Nanobody design against heme-degrading monooxygenase HmoA

The target is the heme-degrading monooxygenase HmoA from Burkholderiales.

Target sequence: MILEVASLMIRPGGQAAFEAAFEKAQRLIVGIDGYLSHELQHSIEHEHHYTLLIEWRSLEAPTLGFRKSPGFLRWRELLQEHLEVPPSIEHFQAVAAPARAFRPD

Starting nanobody, numbered sequentially rather than by an antibody scheme: QVQLVETGGGLVQPGGSLKLSCAASGSISSFDQVGWYRQAPGKQRELVATMFKGGGVYSEDSVKGRFTISRDNAKNTVYLQMNSLKPEDTAVYYCNALNLGWSYDDYWGQGTQVTVSS

In silico complex, binder last:
């Protein structure tokens, strides 16, 4: 599993419009081979900062598969005007021997 | 525009070694990723190993410990050292350079054949 973390800096005053655009755009990633899940989060400290978290089966799914898909141009078209700068993107994988996760239920 | 040319493929016996080279017509140090993909007959192209602008390396699990990616920025060349070759490594190997921004750019070589057979 690969975690993609995209830092999104939204143009001032555009948060509602961005969130509406993202609602449409997210449909373009859910059908991509290797997609697992995603979540859009809004920063509490910085009102124009969002983080998009996407879980992928492989590194090439976001970096090659999505980028080459018919939906990528539409994704860019829907989202580009809302961002102050291009997204900052990084990919993560779990440490090889993580500590046991504990969740109270 | 950057052109990529792979060399170093060939026929090798199981357990053997090959070193692939990818010569670029321009600077490779500015790309977000530069690396190697492979495609066996009837299969999808898959990532083998890639090197990131930030210095990190990522390899497919099946080649970890056997294949090593490296580069020489002065020669604009990326290498794939392949050791302990197996029949399942038989494929066409492609060099690739990627930029991942809104202006997504990718460049591919024409590929070099690697055949692992007795």
């Amino acid at each position: 599993m690969i975690l993609e973390v995209a830092s999104l800096m939204i143009r001032p005053g555009g948060q509602a419009a961005f969130e509406a655009a993202f609602e449409k755009a997210q449909r373009l990633i859910v059908g991509i081979d290797g997609y697992l899940s995603h979540e859009l989060q809004h920063s509490i400290e910085h009102e124009h900062h969002y983080t998009l978290l996407i879980e992928w089966r492989s590194l090439e799914a976001p970096t090659l598969g999505f980028r080459k898909s018919p939906g990528f141009l539409r994704w860019r078209e829907l989202l580009q005007e809302h961002l102050e700068v291009p997204p900052s993107i990084e990919h993560f994988q779990a440490v090889a021997a993580p500590a046991r996760a504990f969740r109270p239920d | 525009q950057v052109q990529l040319v792979e060399t170093g493929g060939g026929l090798v016996q199981p357990g053997g070694s090959l070193k692939l080279s990818c010569a670029a017509s321009g600077s490779i140090s500015s790309f977000d990723q530069v690396g190697w993909y492979r495609q066996a007959p009837g299969k999808q192209r898959e990532l083998v190993a890639t090197m990131f602008k930030g210095g990190g390396v990522y390899s497919e699990d099946s080649v970890k410990g056997r294949f090593t990616i490296s580069r020489d920025n002065a020669k604009n060349t990326v290498y794939l050292q392949m050791n302990s070759l197996k029949p399942e490594d038989t494929a066409v190997y492609y060099c690739n350079a990627l930029n991942l921004g809104w202006s997504y750019d990718d460049y591919w070589g024409q590929g070099t054949q690697v055949t692992v057979s007795s």

All structures and all statements about binding here come from computation, and none from experiment.

Step 1 is D106->N in the nanobody's CDR3, and predicted binding is about the same. D106 forms a salt bridge with target K68, whereas the neutral asparagine only grazes target L64 and K68. Nearby, binder L100 gains contact with target R67. The salt bridge appears dispensable, as exposed ion pairs often are. The starting sequence remains the working design.

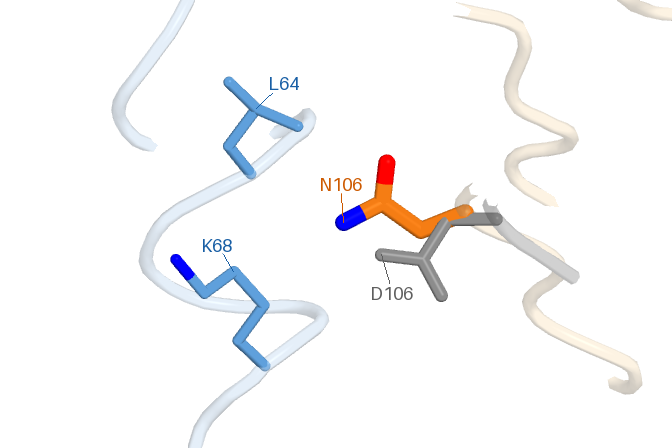
D106->N beside target L64 and K68, with the old side chain in gray, the new one in orange and target residues in blue. Here and below, any dashes link polar atoms that lie close in one sampled model; a bond that most other predictions lack is treated as absent in the text.

Step 2, W102->V in CDR3, is predicted to bind much more weakly and is dropped. The tryptophan lies against target R76, Q80, P86 and P87, and its backbone hydrogen-bonds to R76. With valine, the complex cannot be modelled with confidence. Valine is hydrophobic too, but is probably far too small to cover the same surface.

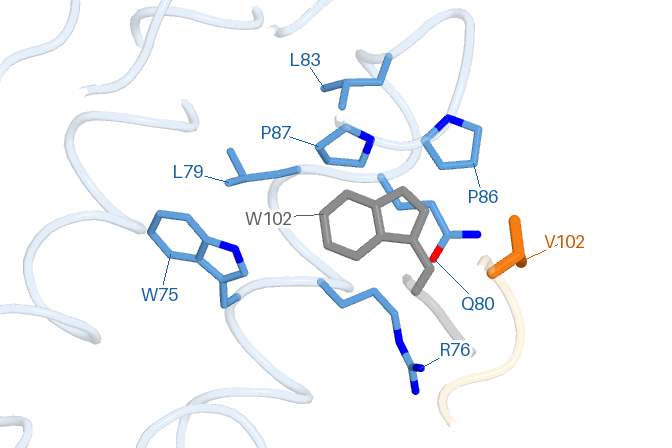
W102->V laid onto the earlier design's pose, near target W75, R76, L79, Q80, P86 and P87.

Step 3 tries W102->D, which is also predicted to bind much more weakly and is discarded. No reliable placement on the target emerges. Aspartate could in principle pair with target R76, but it offers nothing like the broad ring that rests against the target's prolines, which suggests that this site needs nonpolar bulk more than charge.

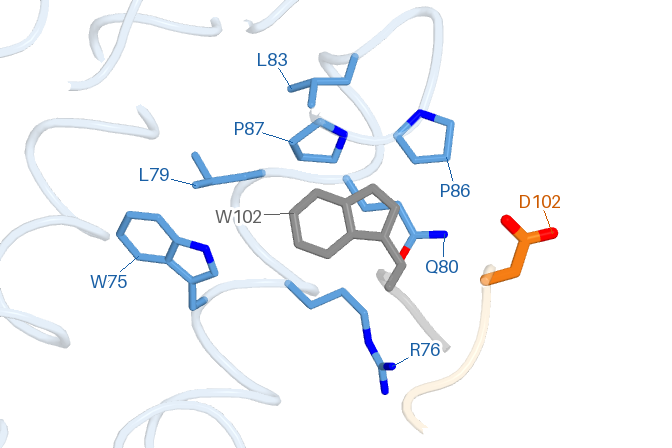
W102->D superimposed on the earlier design's pose, among target W75, R76, L79, Q80, P86 and P87.

In step 4, Y58->H in CDR2 gives a design predicted to bind more weakly, and it is not kept. Y58 rests against target I2, L59 and Q93, a mostly nonpolar patch. Histidine keeps a ring, but a smaller and more polar one that plausibly suits those aliphatic side chains less well. The variant's binding geometry is uncertain.

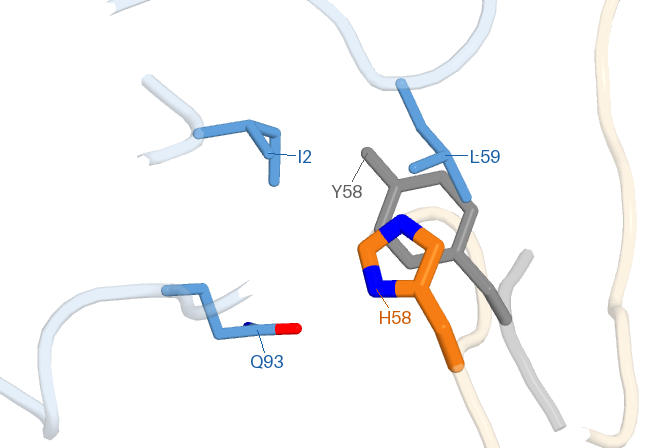
Y58->H with target I2, L59 and Q93.

Step 5 combines T50->Y/L98->N, and the pair is predicted to bind more weakly. Before the change, T50 in CDR2 just brushes target L59, and L98 in CDR3 just brushes target T63. Afterwards there is no dependable model of the complex. Tyrosine might crowd the interface, or asparagine might fit poorly, but the two effects cannot be separated. Neither mutation is retained.

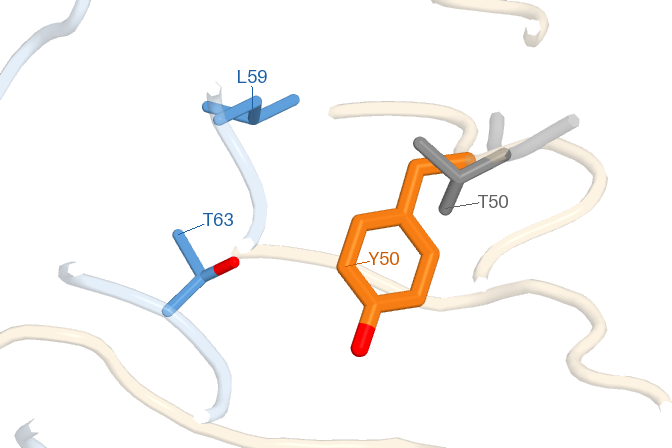
T50->Y beside target L59 and T63.

With Y104->S in CDR3, step 6 leaves predicted binding essentially unchanged. The tyrosine lies along target R67 and K68, while the serine touches target F72 instead. Binder L100 picks up target I89, W102 picks up target L79 and L83, and framework Y37 loses target L64. These gains and losses may roughly cancel, so a large aromatic at 104 seems optional. The working design keeps Y104.

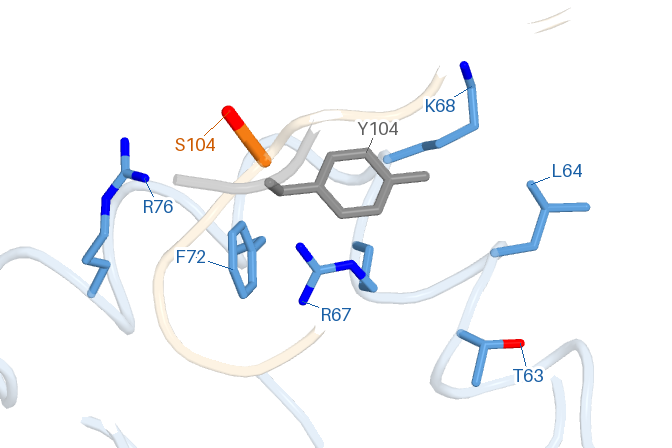
Y104->S among target T63, L64, R67, K68, F72 and R76.

Step 7, Y58->N, is predicted to bind more weakly and is set aside. The tyrosine's contacts with target I2, L59 and Q93 give way to a complex too uncertain to interpret. As with histidine, the likely problem is a shorter, more polar side chain facing a greasy patch.

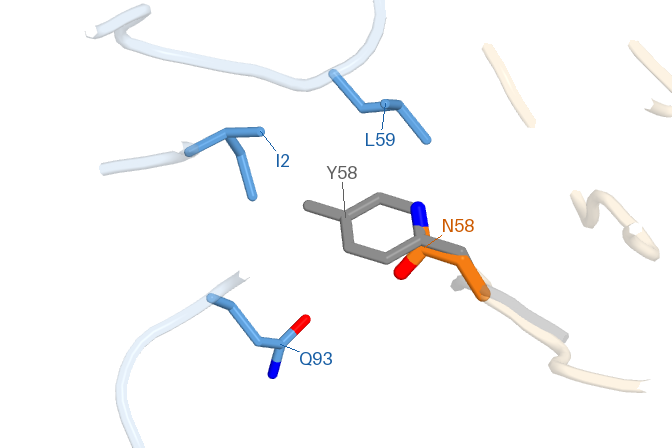
Y58->N next to target I2, L59 and Q93.

For step 8, Y104->H/D106->N, the prediction is that the nanobody binds more weakly, so the pair is dropped. The original residues both meet target K68, and Y104 also meets target R67, but the variant has no well-defined position on the target. Since D106->N alone is neutral, the cost may come from histidine or from disturbing both partners of K68 at once.

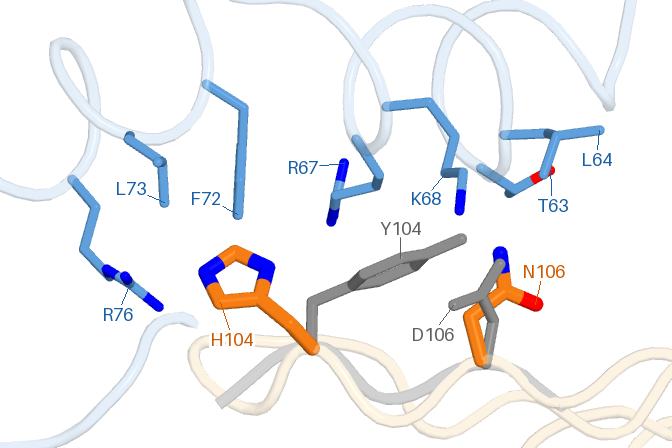
Y104->H/D106->N laid onto the earlier design's pose, near target L64, R67, K68, F72 and R76.

Step 9 makes W102->M/Y104->D, which is predicted to bind much more weakly and is not carried forward. It replaces both the ring against target R76, Q80, P86 and P87 and the ring against target R67 and K68, and no trustworthy complex results. Losing the tryptophan could be enough, given steps 2 and 3, although the aspartate's share is unknown.

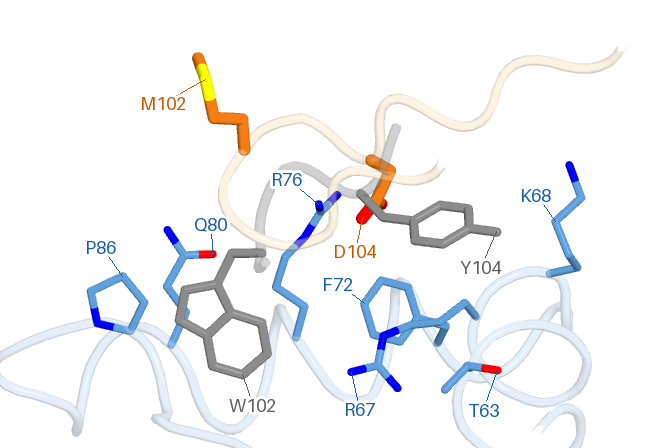
W102->M/Y104->D overlaid on the earlier design's pose, with target R67, K68, F72, R76, Q80 and P86.

Step 10, L98->Q/Y104->I, is predicted to bind much more tightly and becomes the working design. Where L98 hardly reaches target T63, glutamine hydrogen-bonds to the T63 backbone and to target R67, and also lies against R67. Its amide can both donate and accept hydrogen bonds, which suits a backbone carbonyl next to an arginine. Position 104 exchanges target R67 and K68 for contact with target R76.

The surrounding loop adjusts too. Binder N99 gains a backbone hydrogen bond to target R67, L100 leaves target T63, and W102 trades target Q80 and P86 for the more hydrophobic L8 and L79. This step alone does not show how the two mutations divide the gain.

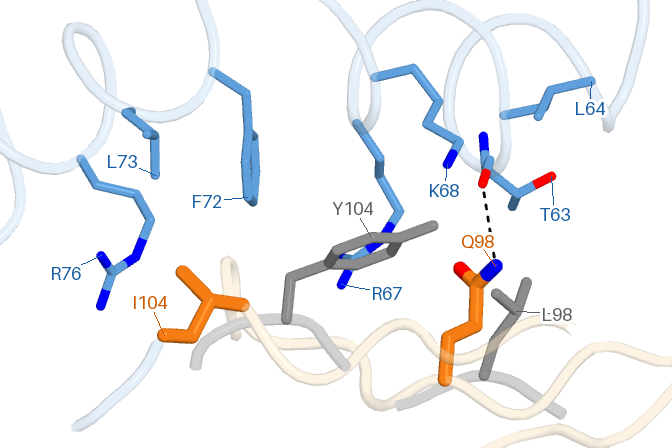
L98->Q/Y104->I among target T63, L64, R67, K68, F72, L73 and R76.

Step 11 is Q98->I, and the variant is predicted to bind much more weakly than the new working design. Isoleucine cannot make the glutamine's hydrogen bonds and only skims target T63 and R67. Further along the loop, W102 loses target L8 and W75, and I104 loses target R76. Because only position 98 changes, this supports a real role for the glutamine, probably in holding CDR3 in place. Q98 stays.

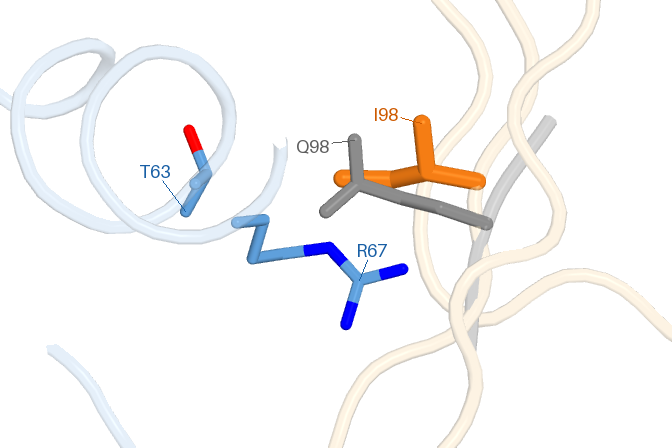
Q98->I with target T63 and R67.

In step 12, D106->K yields a nanobody predicted to bind much more weakly, and it is discarded. In the working design D106 sits against target R67, and with lysine the docking becomes unreliable. A positive charge beside target R67 and K68 is probably repelled. That would fit step 1, where merely removing the negative charge is tolerated, albeit in the starting design.

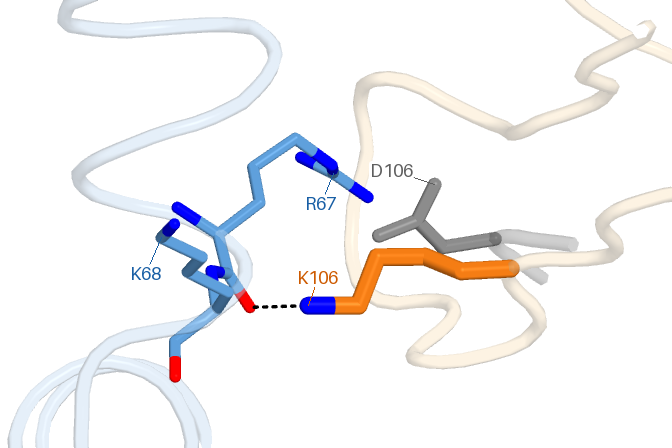
D106->K beside target R67 and K68.

Step 13 pairs Y58->K/L100->K and is predicted to bind much more weakly. Beforehand, Y58 contacts target L59, and L100 lightly touches target I89 and H91. The double mutant cannot be placed with confidence. Both lysines would bring charge to largely nonpolar surroundings, but either could be responsible, and neither is kept.

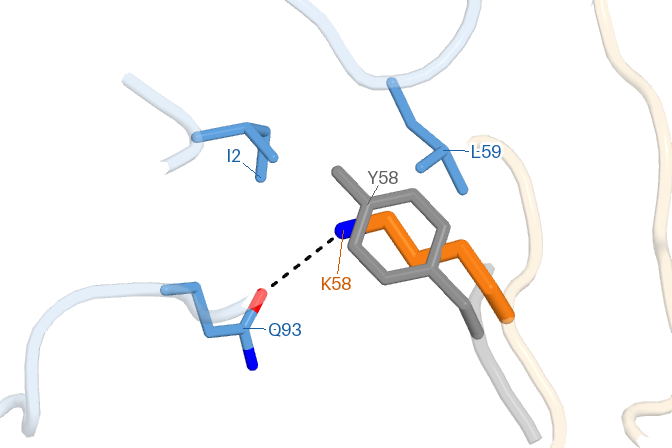
Y58->K near target I2, L59 and Q93.

Step 14, Y58->M/D105->E, is predicted to bind more weakly and is also dropped. Methionine preserves the tyrosine's contact with target L59 and adds target I2. In CDR3, glutamate keeps the backbone hydrogen bond that D105 makes to target R67. The contacts do not explain the decline, and it cannot be assigned to either mutation.

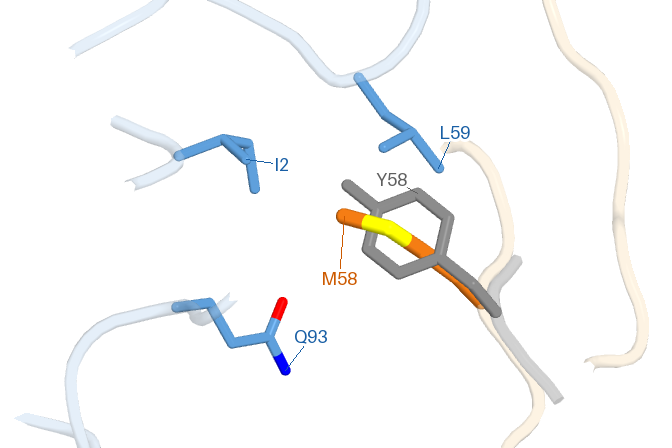
Y58->M against target I2, L59 and Q93.

At step 15, Q33->M/I104->L is predicted to bind more tightly, and both mutations enter the working design. In CDR1, Q33 makes only glancing contact with target T63, while methionine settles against it. I104 touches target R76 alone, whereas leucine reaches target F72 and L73 as well. Leucine branches further from the backbone, which may let it fit this helical surface better. Both changes add nonpolar contact, and neither is tested alone.

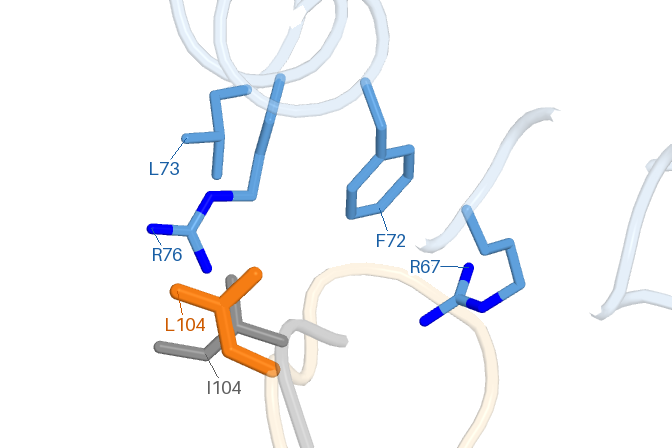
I104->L with target R67, F72, L73 and R76.

Step 16 tests W102->H, which is predicted to bind much more weakly and is not retained. By now the tryptophan is surrounded by target W75, R76, L79, Q80, L83, P86 and P87, with its backbone still bonded to R76. Histidine gives no convincing bound arrangement. Aromatic character alone seems insufficient, and the size and hydrophobicity of the double ring probably matter.

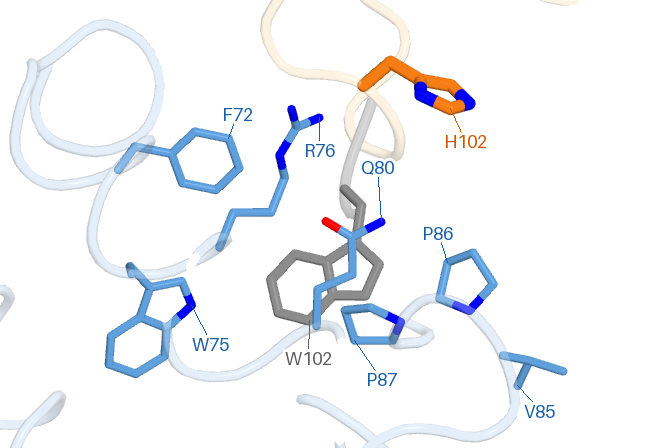
W102->H laid onto the earlier design's pose, among target F72, W75, R76, Q80, V85, P86 and P87.

With G56->S in CDR2, step 17 is predicted to bind more tightly, and the mutation joins the working design. Neither glycine nor serine makes a persistent contact with the target. Elsewhere, binder Y37 gains a hydrogen bond to target T63 and W102 gains contact with target F72. Serine may restrict a flexible loop and help indirectly, but the contacts do not establish a cause.

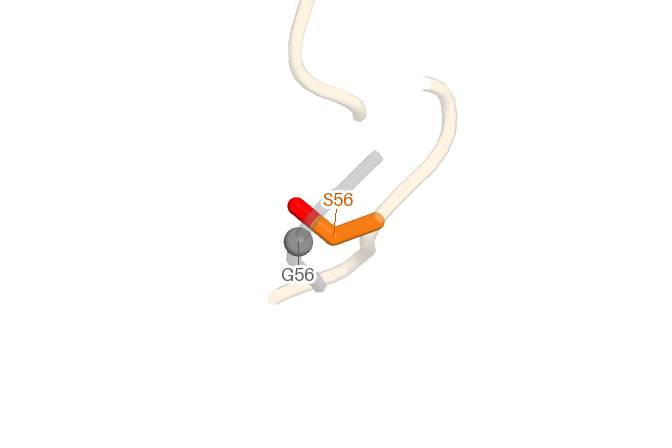
G56->S, with no target residue close enough to be drawn.

Step 18, S103->D in CDR3, is predicted to bind more weakly and is dropped. Both residues hydrogen-bond to target R67 through their backbone. Binder Q98 gains contact with target T63, G101 gains a backbone hydrogen bond to R67, and L104 gains target F72, while D106 loses R67. These shifts offer no clear explanation, and they show that added contacts need not mean a better design.

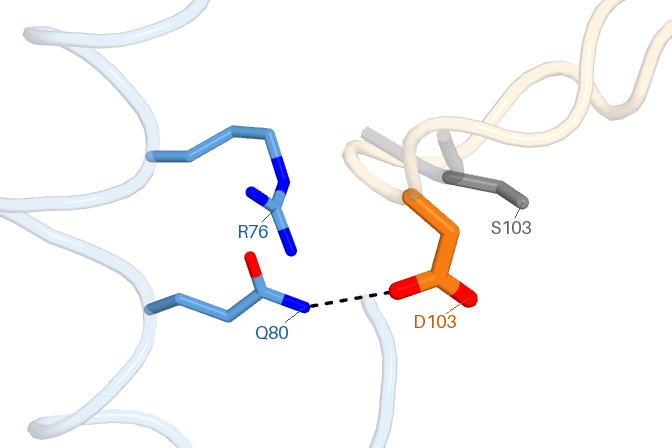
S103->D near target R76 and Q80.

The best design overall is the one from step 17, carrying Q33->M/G56->S/L98->Q/Y104->L. It is predicted to bind much more tightly than the starting nanobody, and its interface is modelled with confidence.

Final sequence: QVQLVETGGGLVQPGGSLKLSCAASGSISSFDMVGWYRQAPGKQRELVATMFKGGSVYSEDSVKGRFTISRDNAKNTVYLQMNSLKPEDTAVYYCNAQNLGWSLDDYWGQGTQVTVSS

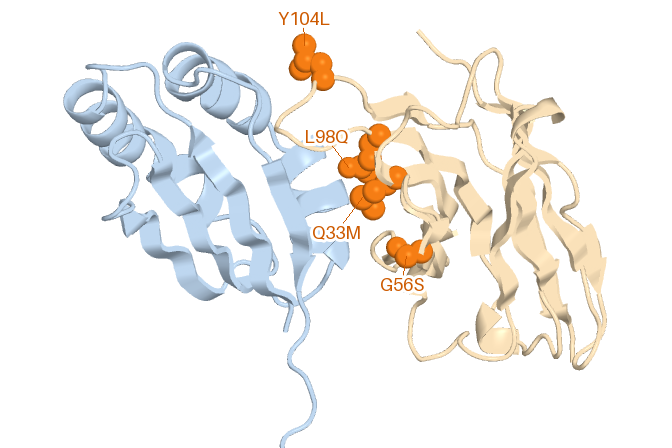
The whole final complex, with the target in pale blue, the nanobody in pale orange and the side chains that differ from the start as orange spheres.

The predictions favor a binder built around two CDR3 positions. At 102 they favor tryptophan, which in the final model fills a hydrophobic site formed by target L8, F72, W75, L79, L83 and P87 and bonds to target R76 through its backbone. At 98 they favor glutamine, whose amide links the target's T63 backbone and R67. That arginine is a hub, also hydrogen-bonding to the backbones of binder N99 and S103 and touching D106.

Around these anchors, the favored design has leucine at 104 against target R76 and methionine at 33 against target T63, a pair assessed only together. It keeps tyrosine at 58 over target L59 and has serine at 56, away from the target. The framework contributes too, with Y37, R45 and W108 around target L64 and L47 against target L59 and E60, although none of these is varied.

The predictions argue against smaller residues at 102, isoleucine in place of Q98, small polar residues at 58, aspartate at 103, and lysine at 106, where the target presents positive charges of its own.